# Nanobody variants against a MarR family protein

The starting design was a 115-residue nanobody whose three CDR loops lay against a helix and neighbouring loops of a MarR family protein from Actinomycetota. All structures and binding effects here were computed, not measured, and may be mistaken.

Target sequence: MWTFLTNHAHVLLAIAGEPTSRLRDVAASVGITERAAQAIVADLEAAGYLRRSRVGRRNEYTINPSGQFRHPVESGHQIGELLALFSDPPPPEPATPSPPAPTRRDTAT

Starting nanobody: QLQLVESGGGLVQAGGSMRLSCAASRNIEFHWMGWHRQAPGKQRELVAKIIFNLINYADSVKGRFTISRDNTKNTVYLQMNSLKVEDTAVYYCAATDLPNKDSYWGQGTQVTVSS

Backbone model:
């Protein structure tokens, strides 16, 4: 069965969803071997689409959303557009504290 | 670290129009920018969101509201036409970093639609 996206795109999307994922968990989510996932992450890093850093005992990934697509059919687009297609925005709940519920003084009578 | 300041709210008659603005303190090119609203006693709901050329609207506002952005001014707009009493709410601007998933909210601006 074929899919529209390559496994490079799948690995990138999996990492964007959880930037502190272990490589084995990325591989499992994409349905590939850990060795294949390691090779794909190395390709993405070498091309400048992501960077690894060590945070304690795990890698943390940073994605460069301004990176250009590589295929001529995809010309003029940035990988941030791919990420946006498949990202779920955060829930509508506020990231900052909700404003306090207004005290409805005109309803007190 | 990203600050959002809404403006443009106020009182308007039903059937009228109003434009909200959200000024961001830095570049918003790679943020999901959106407008949410919360009426008294109701949950906050998404009204519209935009990133790049991707735009979504709540069904209740389709055809009446238009979201747009000006990246050179770090500003997002919500043009609201054919306003209804049901549109009365506090409107909040929101931004979500695409790769890092950090979210930021403005303080809100009151929109009141009178019959």
């Amino acid at each position: 069965m074929w899919t529209f996206l390559t496994n490079h795109a799948h690995v990138l999307l999996a990492i964007a969803g959880e930037p502190t994922s272990r490589l084995r968990d990325v591989a499992a989510s994409v349905g590939i071997t850990e060795r294949a996932a390691q090779a794909i992450v190395a390709d993405l890093e070498a091309a400048g689409y992501l960077r690894r850093s060590r945070v304690g005992r795990r890698n943390e990934y940073t994605i460069n959303p301004s990176g250009q697509f590589r295929h001529p059919v995809e010309s003029g687009h940035q990988i941030g557009e791919l990420l946006a297609l498949f990202s779920d925005p955060p829930p509508p709940e506020p990231a900052t504290p909700s404003p306090p519920a207004p005290t409805r003084r005109d309803t007190a009578t | 670290q990203l600050q959002l300041v809404e403006s443009g709210g106020g009182l308007v008659q039903a059937g009228g129009s109003m434009r909200l603005s959200c000024a961001a303190s830095r570049n918003i090119e790679f943020h999901w920018m959106g407008w949410h609203r919360q009426a008294p006693g109701k949950q906050r709901e998404l009204v519209a969101k935009i990133i790049f050329n991707l735009i979504n609207y709540a069904d209740s506002v389709k055809g009446r509201f238009t979201i747009s952005r000006d990246n050179t001014k770090n500003t997002v707009y919500l043009q609201m036409n054919s306003l209804k009493v049901e549109d009365t709410a506090v409107y909040y601007c929101a931004a979500t970093d695409l790769p890092n998933k950090d979210s930021y909210w403005g303080q809100g601006t009151q929109v009141t639609v009178s019959s």

Numbering runs sequentially along each chain and follows no antibody scheme. The nanobody's Ile51, Phe52 and Leu54 in CDR2 and Leu98 in CDR3 covered the target helix spanning Gly80 to Leu85. To one side, Phe30 of CDR1 rested on target loop residues Pro65, Ser66 and Gln78. The proline-rich stretch after the helix ran past the nanobody's Trp32, Lys49, Thr96 and Tyr92.

Each mutant was made from the baseline, the best design up to that point, and compared with it. Edits always refer to the nanobody.

## Trp32Leu on the starting design

Leucine replaced Trp32 in CDR1, which lay against target Ala84 and Pro89 and hydrogen-bonded to Ser87. The modelled interaction got weaker, and the mutant could not be placed reliably on the target. Leucine has neither the broad ring nor the NH donor of tryptophan, and either loss may have mattered.

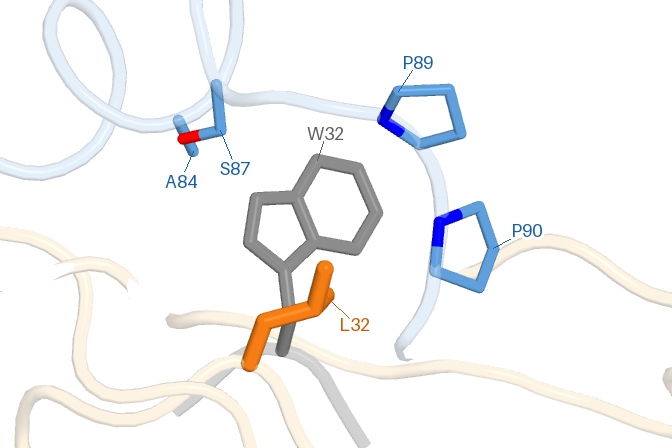
Trp32Leu, with the old side chain in gray, the new one in orange and target Ala84, Ser87, Pro89 and Pro90 in blue. The close-ups each come from a single predicted structure, whose polar contacts are dashed; only those that persist from model to model count as bonds in the text.

## Trp32Thr

The same tryptophan, with its contacts to target Ala84, Ser87 and Pro89, was changed to threonine. This also weakened the modelled interaction and left the binding geometry uncertain. Threonine can donate a hydrogen bond, but was probably too short to stand in for the indole.

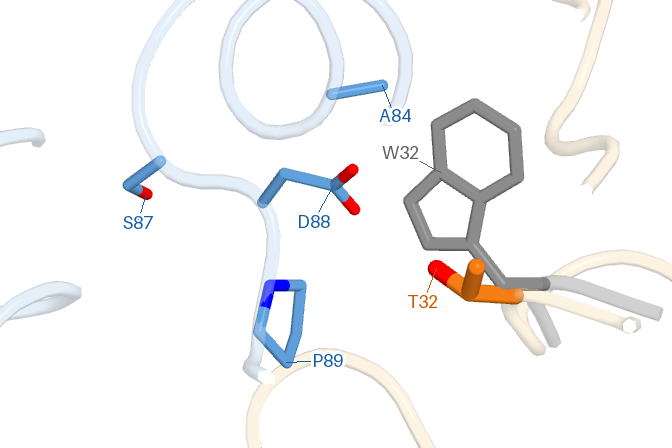
Trp32Thr beside target Ala84, Ser87, Asp88 and Pro89.

## Leu98Tyr

Leu98 in CDR3, which sat on Gly80, Leu83 and Ala84 of the target helix, became tyrosine. The result was a weaker modelled interaction. No dependable pose emerged, so it is only a guess that the longer, rigid ring fitted poorly so close to the helix.

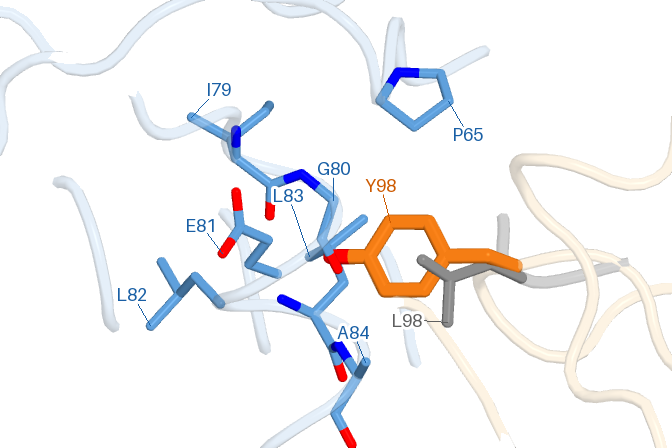
Leu98Tyr laid onto the starting design's pose, with target Pro65 and Ile79 through Ala84.

## Pro99Leu

Leucine took the place of Pro99 in CDR3, which only grazed target Ala16 and Ile63. The modelled interaction became much stronger, and this mutant became the baseline.

Leu99 nestled against target Ile63, a strand residue, and Pro65. As the nanobody shifted, its Glu29 gained a hydrogen bond to target Gln78, while its Tyr92 lost contact with the target's own Pro99. Leucine probably reached a hydrophobic patch that proline could not cover, and freeing the loop backbone may also have helped.

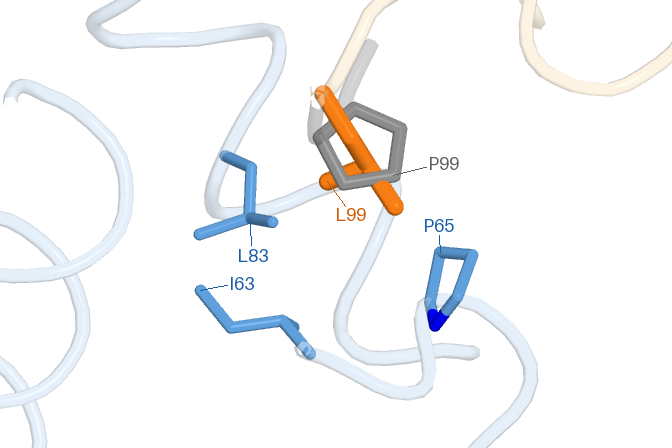
Pro99Leu with target Ile63, Pro65 and Leu83.

## Leu99Tyr

The new Leu99, in contact with target Ile63 and Pro65, was exchanged for tyrosine. The modelled interaction weakened sharply, and no trustworthy pose remained. Extra bulk was apparently not enough here, and the patch may suit a medium aliphatic side chain better than a long ring with a polar tip.

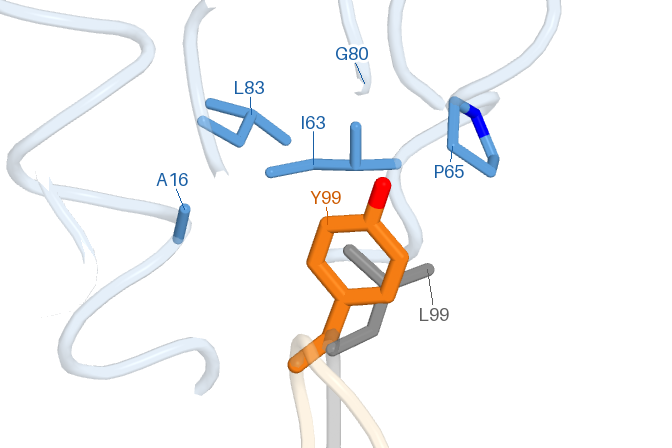
Leu99Tyr among target Ala16, Ile63, Pro65, Gly80 and Leu83.

## Phe30Leu

Phe30 in CDR1 spanned target Pro65, Ser66 and Gln78 before it was changed to leucine. This mutant had a weaker modelled interaction. The nanobody moved, and Leu30 kept only the Pro65 contact, suggesting that the flat aromatic ring was needed to bridge these loop residues.

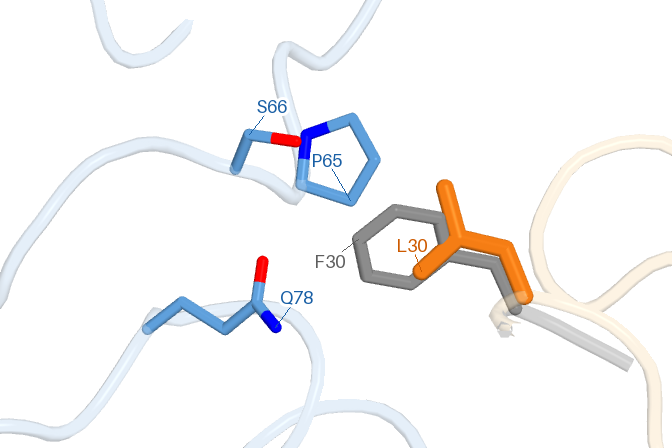
Phe30Leu near target Pro65, Ser66 and Gln78.

## Phe52Leu

In CDR2, leucine replaced Phe52, which covered Gly80, Glu81 and Ala84 on the target helix. The modelled interaction lost strength. Leu52 still met Gly80 and Glu81 but not Ala84, and in the altered pose the nanobody's Glu29 and Phe30 both parted from target Gln78. Glycine and alanine leave a fairly flat helix face, which a ring probably covers better.

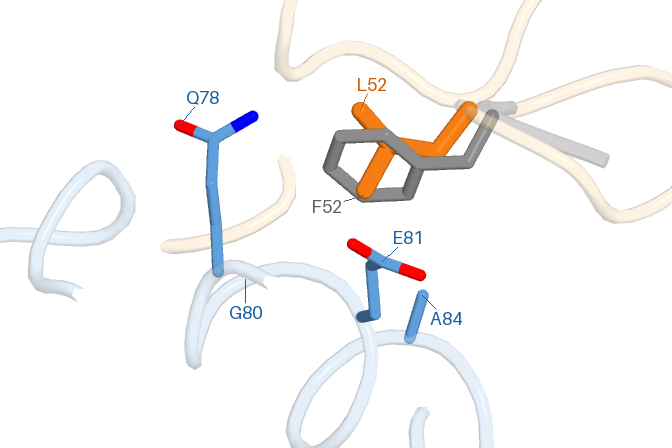
Phe52Leu with target Gln78, Gly80, Glu81 and Ala84.

## Leu99Asn

Asparagine, similar in size but polar, replaced the Leu99 that lay on target Ile63 and Pro65. The modelled interaction came out weaker. Asn99 hydrogen-bonded to the backbone of Ile63, but the pose changed and the nanobody's Glu29 lost its bond to target Gln78. The new hydrogen bond apparently did not repay the lost hydrophobic packing.

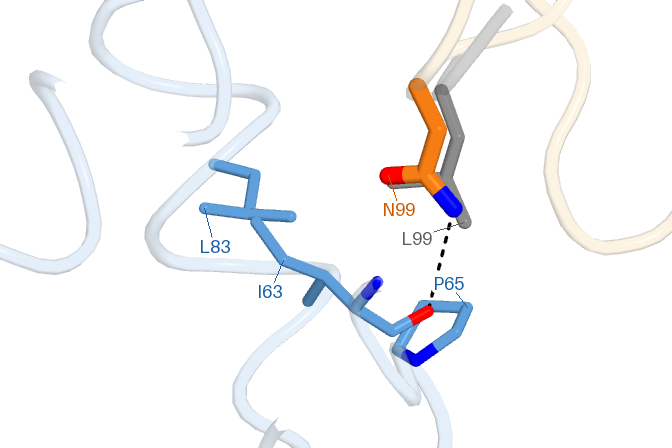
Leu99Asn beside target Ile63, Pro65 and Leu83.

## Leu54Trp

Leu54 in CDR2, touching target Ala84 and Leu85, was enlarged to tryptophan. The edit weakened the modelled interaction. Trp54 kept those contacts and added Glu81, yet the nanobody shifted and its Trp32 lost the hydrogen bond to target Ser87. Accommodating the larger ring may have cost more elsewhere than it gained locally.

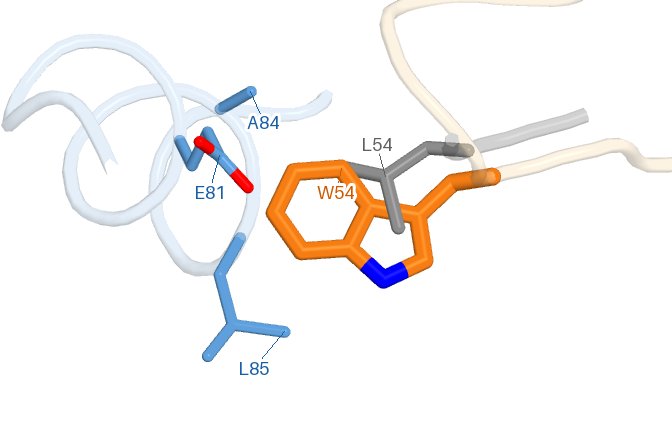
Leu54Trp with target Glu81, Ala84 and Leu85.

## Trp32Asn

Trp32, whose steady contact in this baseline was the hydrogen bond to target Ser87, became asparagine. A weaker modelled interaction followed. The pose moved, and Asn32 made no lasting contact with the target. Like threonine, it offered a donor but probably lacked the reach.

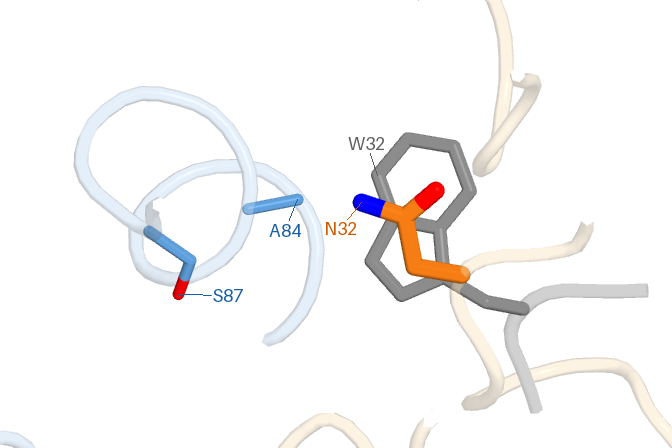
Trp32Asn near target Ala84 and Ser87.

## Glu29Thr

Threonine replaced Glu29 in CDR1, which hydrogen-bonded to target Gln78. The modelled interaction was about the same, and the baseline kept its glutamate. The nanobody repositioned, with Thr29 finding no consistent partner. The bond to Gln78 seemed to be worth little, as is common when water can satisfy both groups.

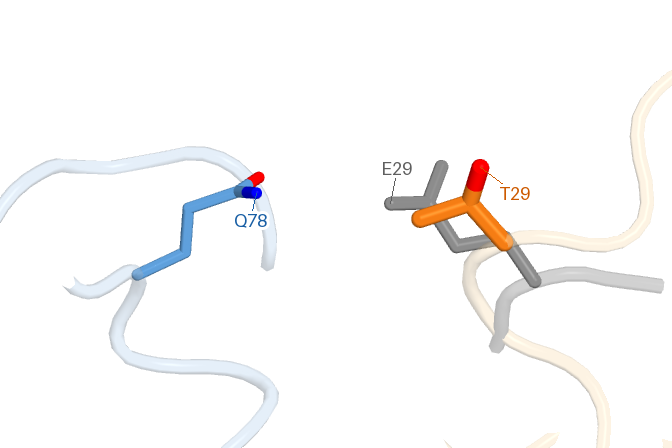
Glu29Thr with target Gln78.

## Phe30Pro

Proline was put in place of Phe30, the ring lying across target Pro65, Ser66 and Gln78. The modelled interaction got much weaker. Pro30 held none of those contacts, and the pose changed. Besides removing the ring, proline restricts the backbone and may have distorted CDR1.

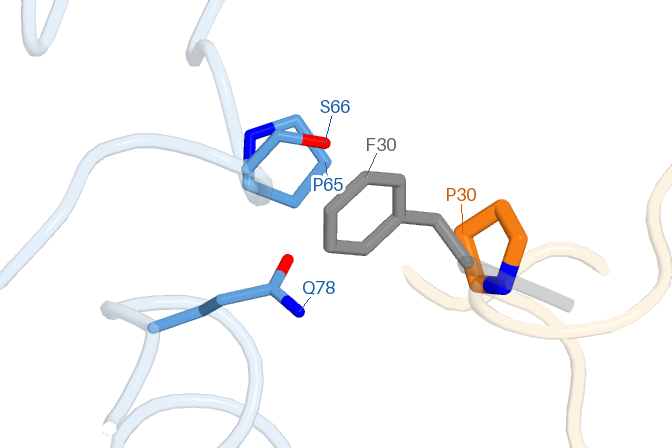
Phe30Pro beside target Pro65, Ser66 and Gln78.

## Phe30Ile

Phe30, still on target Pro65, Ser66 and Gln78 in the baseline, was next changed to isoleucine. Again the modelled interaction weakened greatly. Ile30 touched only Pro65, and the nanobody shifted, its Leu99 losing target Ile63. That further loss, perhaps due to branching close to the backbone, could explain why isoleucine cost more than leucine.

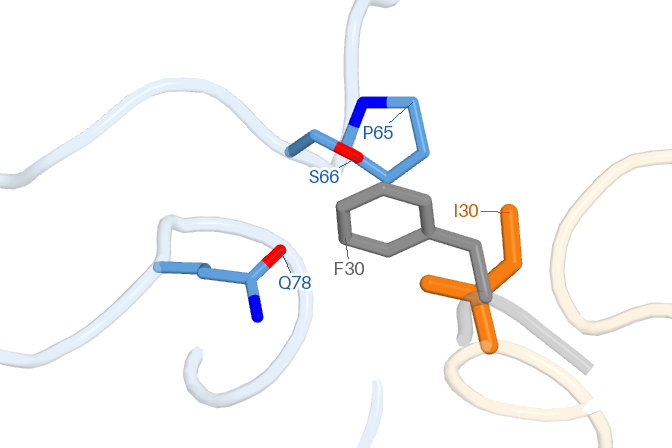
Phe30Ile with target Pro65, Ser66 and Gln78.

## Thr96Trp

Thr96 in CDR3, which touched target Pro90, became tryptophan. This strengthened the modelled interaction, and the edit joined Pro99Leu in the baseline. Trp96 lay against both Pro89 and Pro90, while the nanobody's Lys49 gained a salt bridge to target Asp88. Aromatic faces pack well on proline rings, a likely reason for the gain, though the salt bridge may have contributed.

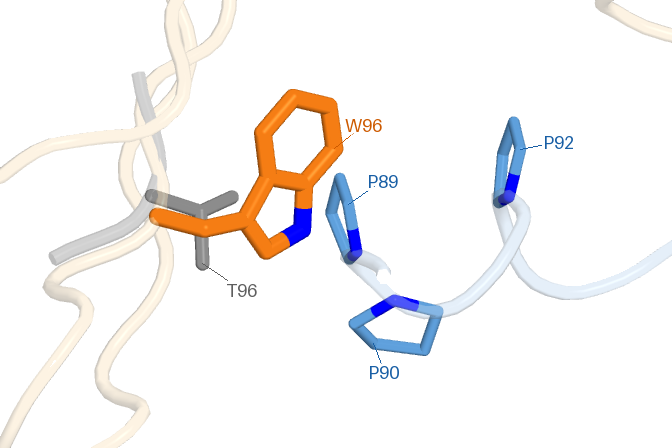
Thr96Trp alongside target Pro89, Pro90 and Pro92.

## Glu29Pro

Glu29, the hydrogen-bond partner of target Gln78, was changed to proline. The strength of the modelled interaction was essentially unchanged, and the edit was not carried forward. Pro29 had no stable target contact, although the neighbouring Phe30 picked up target Gly80. As with threonine, the Gln78 bond appeared dispensable.

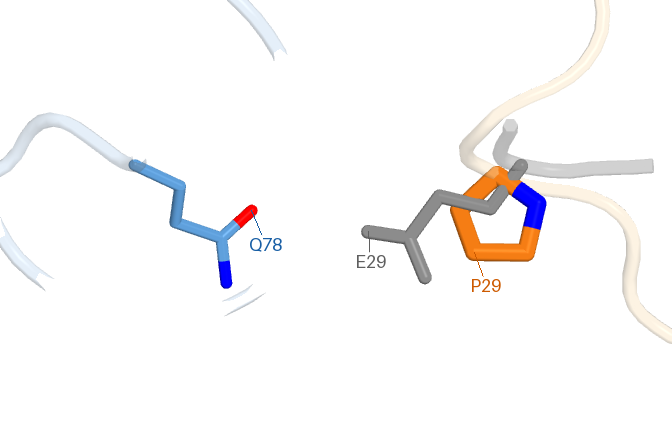
Glu29Pro near target Gln78.

## Trp32Leu on the Thr96Trp/Pro99Leu baseline

Leucine again replaced Trp32, which now hydrogen-bonded to target Ser87 and leaned on Pro89. The modelled interaction was far weaker. Leu32 kept the Pro89 contact but could not bond to Ser87. Elsewhere, the nanobody's Trp96 gained target Asp88 and its Lys49 lost Pro89. Hydrophobic contact alone seemed insufficient at position 32, even with another tryptophan nearby.

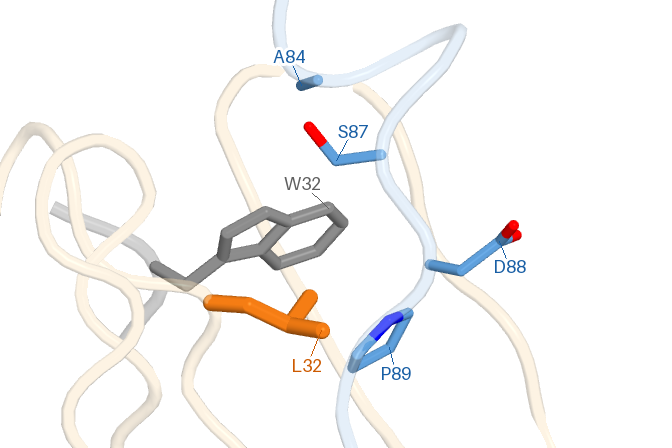
Trp32Leu with target Ala84, Ser87, Asp88 and Pro89.

## Ala94Trp

Ala94, at the start of CDR3, had no regular contact with the target and was replaced by tryptophan. The modelled interaction grew stronger, making this mutant the baseline. Trp94 reached target Pro89, and the nanobody's Phe30 gained target Gly80. Its Lys49 gave up both the salt bridge to target Asp88 and its packing against Pro89. Placing another aromatic ring on that proline probably outweighed what the lysine had supplied.

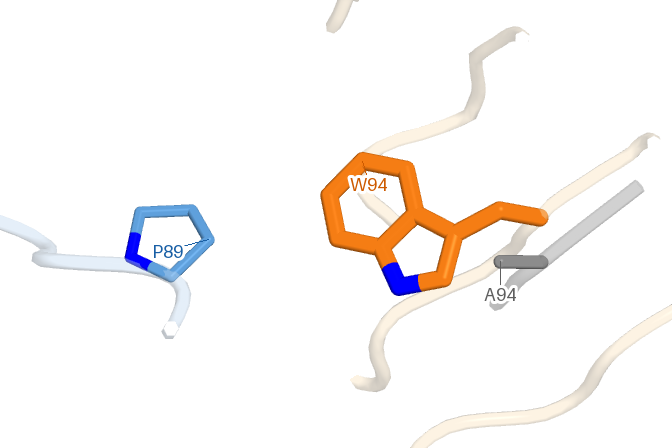
Ala94Trp beside target Pro89.

## Lys49Tyr

Tyrosine replaced Lys49 in CDR2, which by now only brushed target Pro89. The modelled interaction got weaker, so the lysine stayed. Tyr49 made no persistent target contact, and the nanobody changed position. The contacts do not explain this loss.

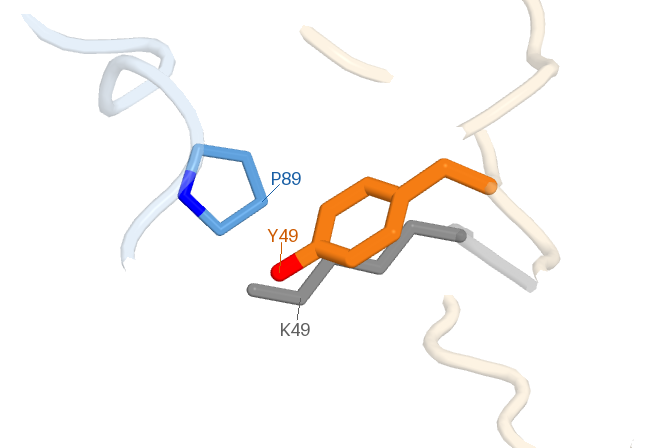
Lys49Tyr with target Pro89.

## Ala94Trp/Thr96Trp/Pro99Leu

The best design of the series carried these three CDR3 edits. Its modelled interaction was much stronger than that of the starting design, and its interface was predicted with confidence.

Final nanobody: QLQLVESGGGLVQAGGSMRLSCAASRNIEFHWMGWHRQAPGKQRELVAKIIFNLINYADSVKGRFTISRDNTKNTVYLQMNSLKVEDTAVYYCWAWDLLNKDSYWGQGTQVTVSS

In this model, Trp96 touched target Ser87 as well as Pro89 and Pro90. Leu99 rested on target Pro65, with Ile63 no longer a steady partner. The nanobody's Lys101 hydrogen-bonded to the backbone of target Ala16, and its framework residues His36, Arg44 and Trp105 gathered around target Pro92.

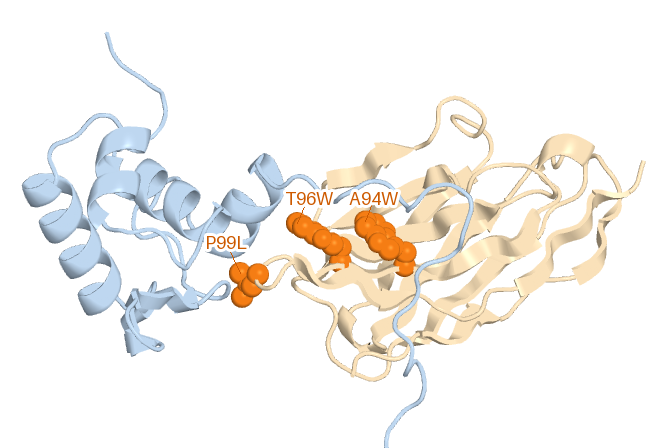
The whole final complex, with the target in pale blue, the nanobody in pale orange and the side chains that differ from the start as orange spheres.

## What this target wants from a binder

The predictions favored large aromatic side chains along the target's loop from Ser87 to Pro90. Tryptophans at nanobody positions 94 and 96 each helped, apparently by covering proline rings. Position 32 also preferred tryptophan, which combined packing on target Pro89 with a hydrogen bond to Ser87. Leucine, threonine and asparagine all fell short there.

On the target helix, the predictions favored keeping the nanobody's Phe52, Leu54 and Leu98, which surrounded target Ala84 together with the untested Ile51. Around target Pro65, they favored phenylalanine at nanobody position 30 and a medium aliphatic side chain at 99, where leucine outperformed proline, asparagine and tyrosine. Position 29 tolerated losing its hydrogen bond, while position 49 did better with lysine than with tyrosine.

The edits to avoid, by these predictions, were those that removed the rings at nanobody positions 30, 32 and 52 or put bulky aromatics in place of the leucines at 54, 98 and 99. Added bulk paid off where a small residue could grow onto nonpolar target surface, and weakened the modelled interaction where a leucine already fitted.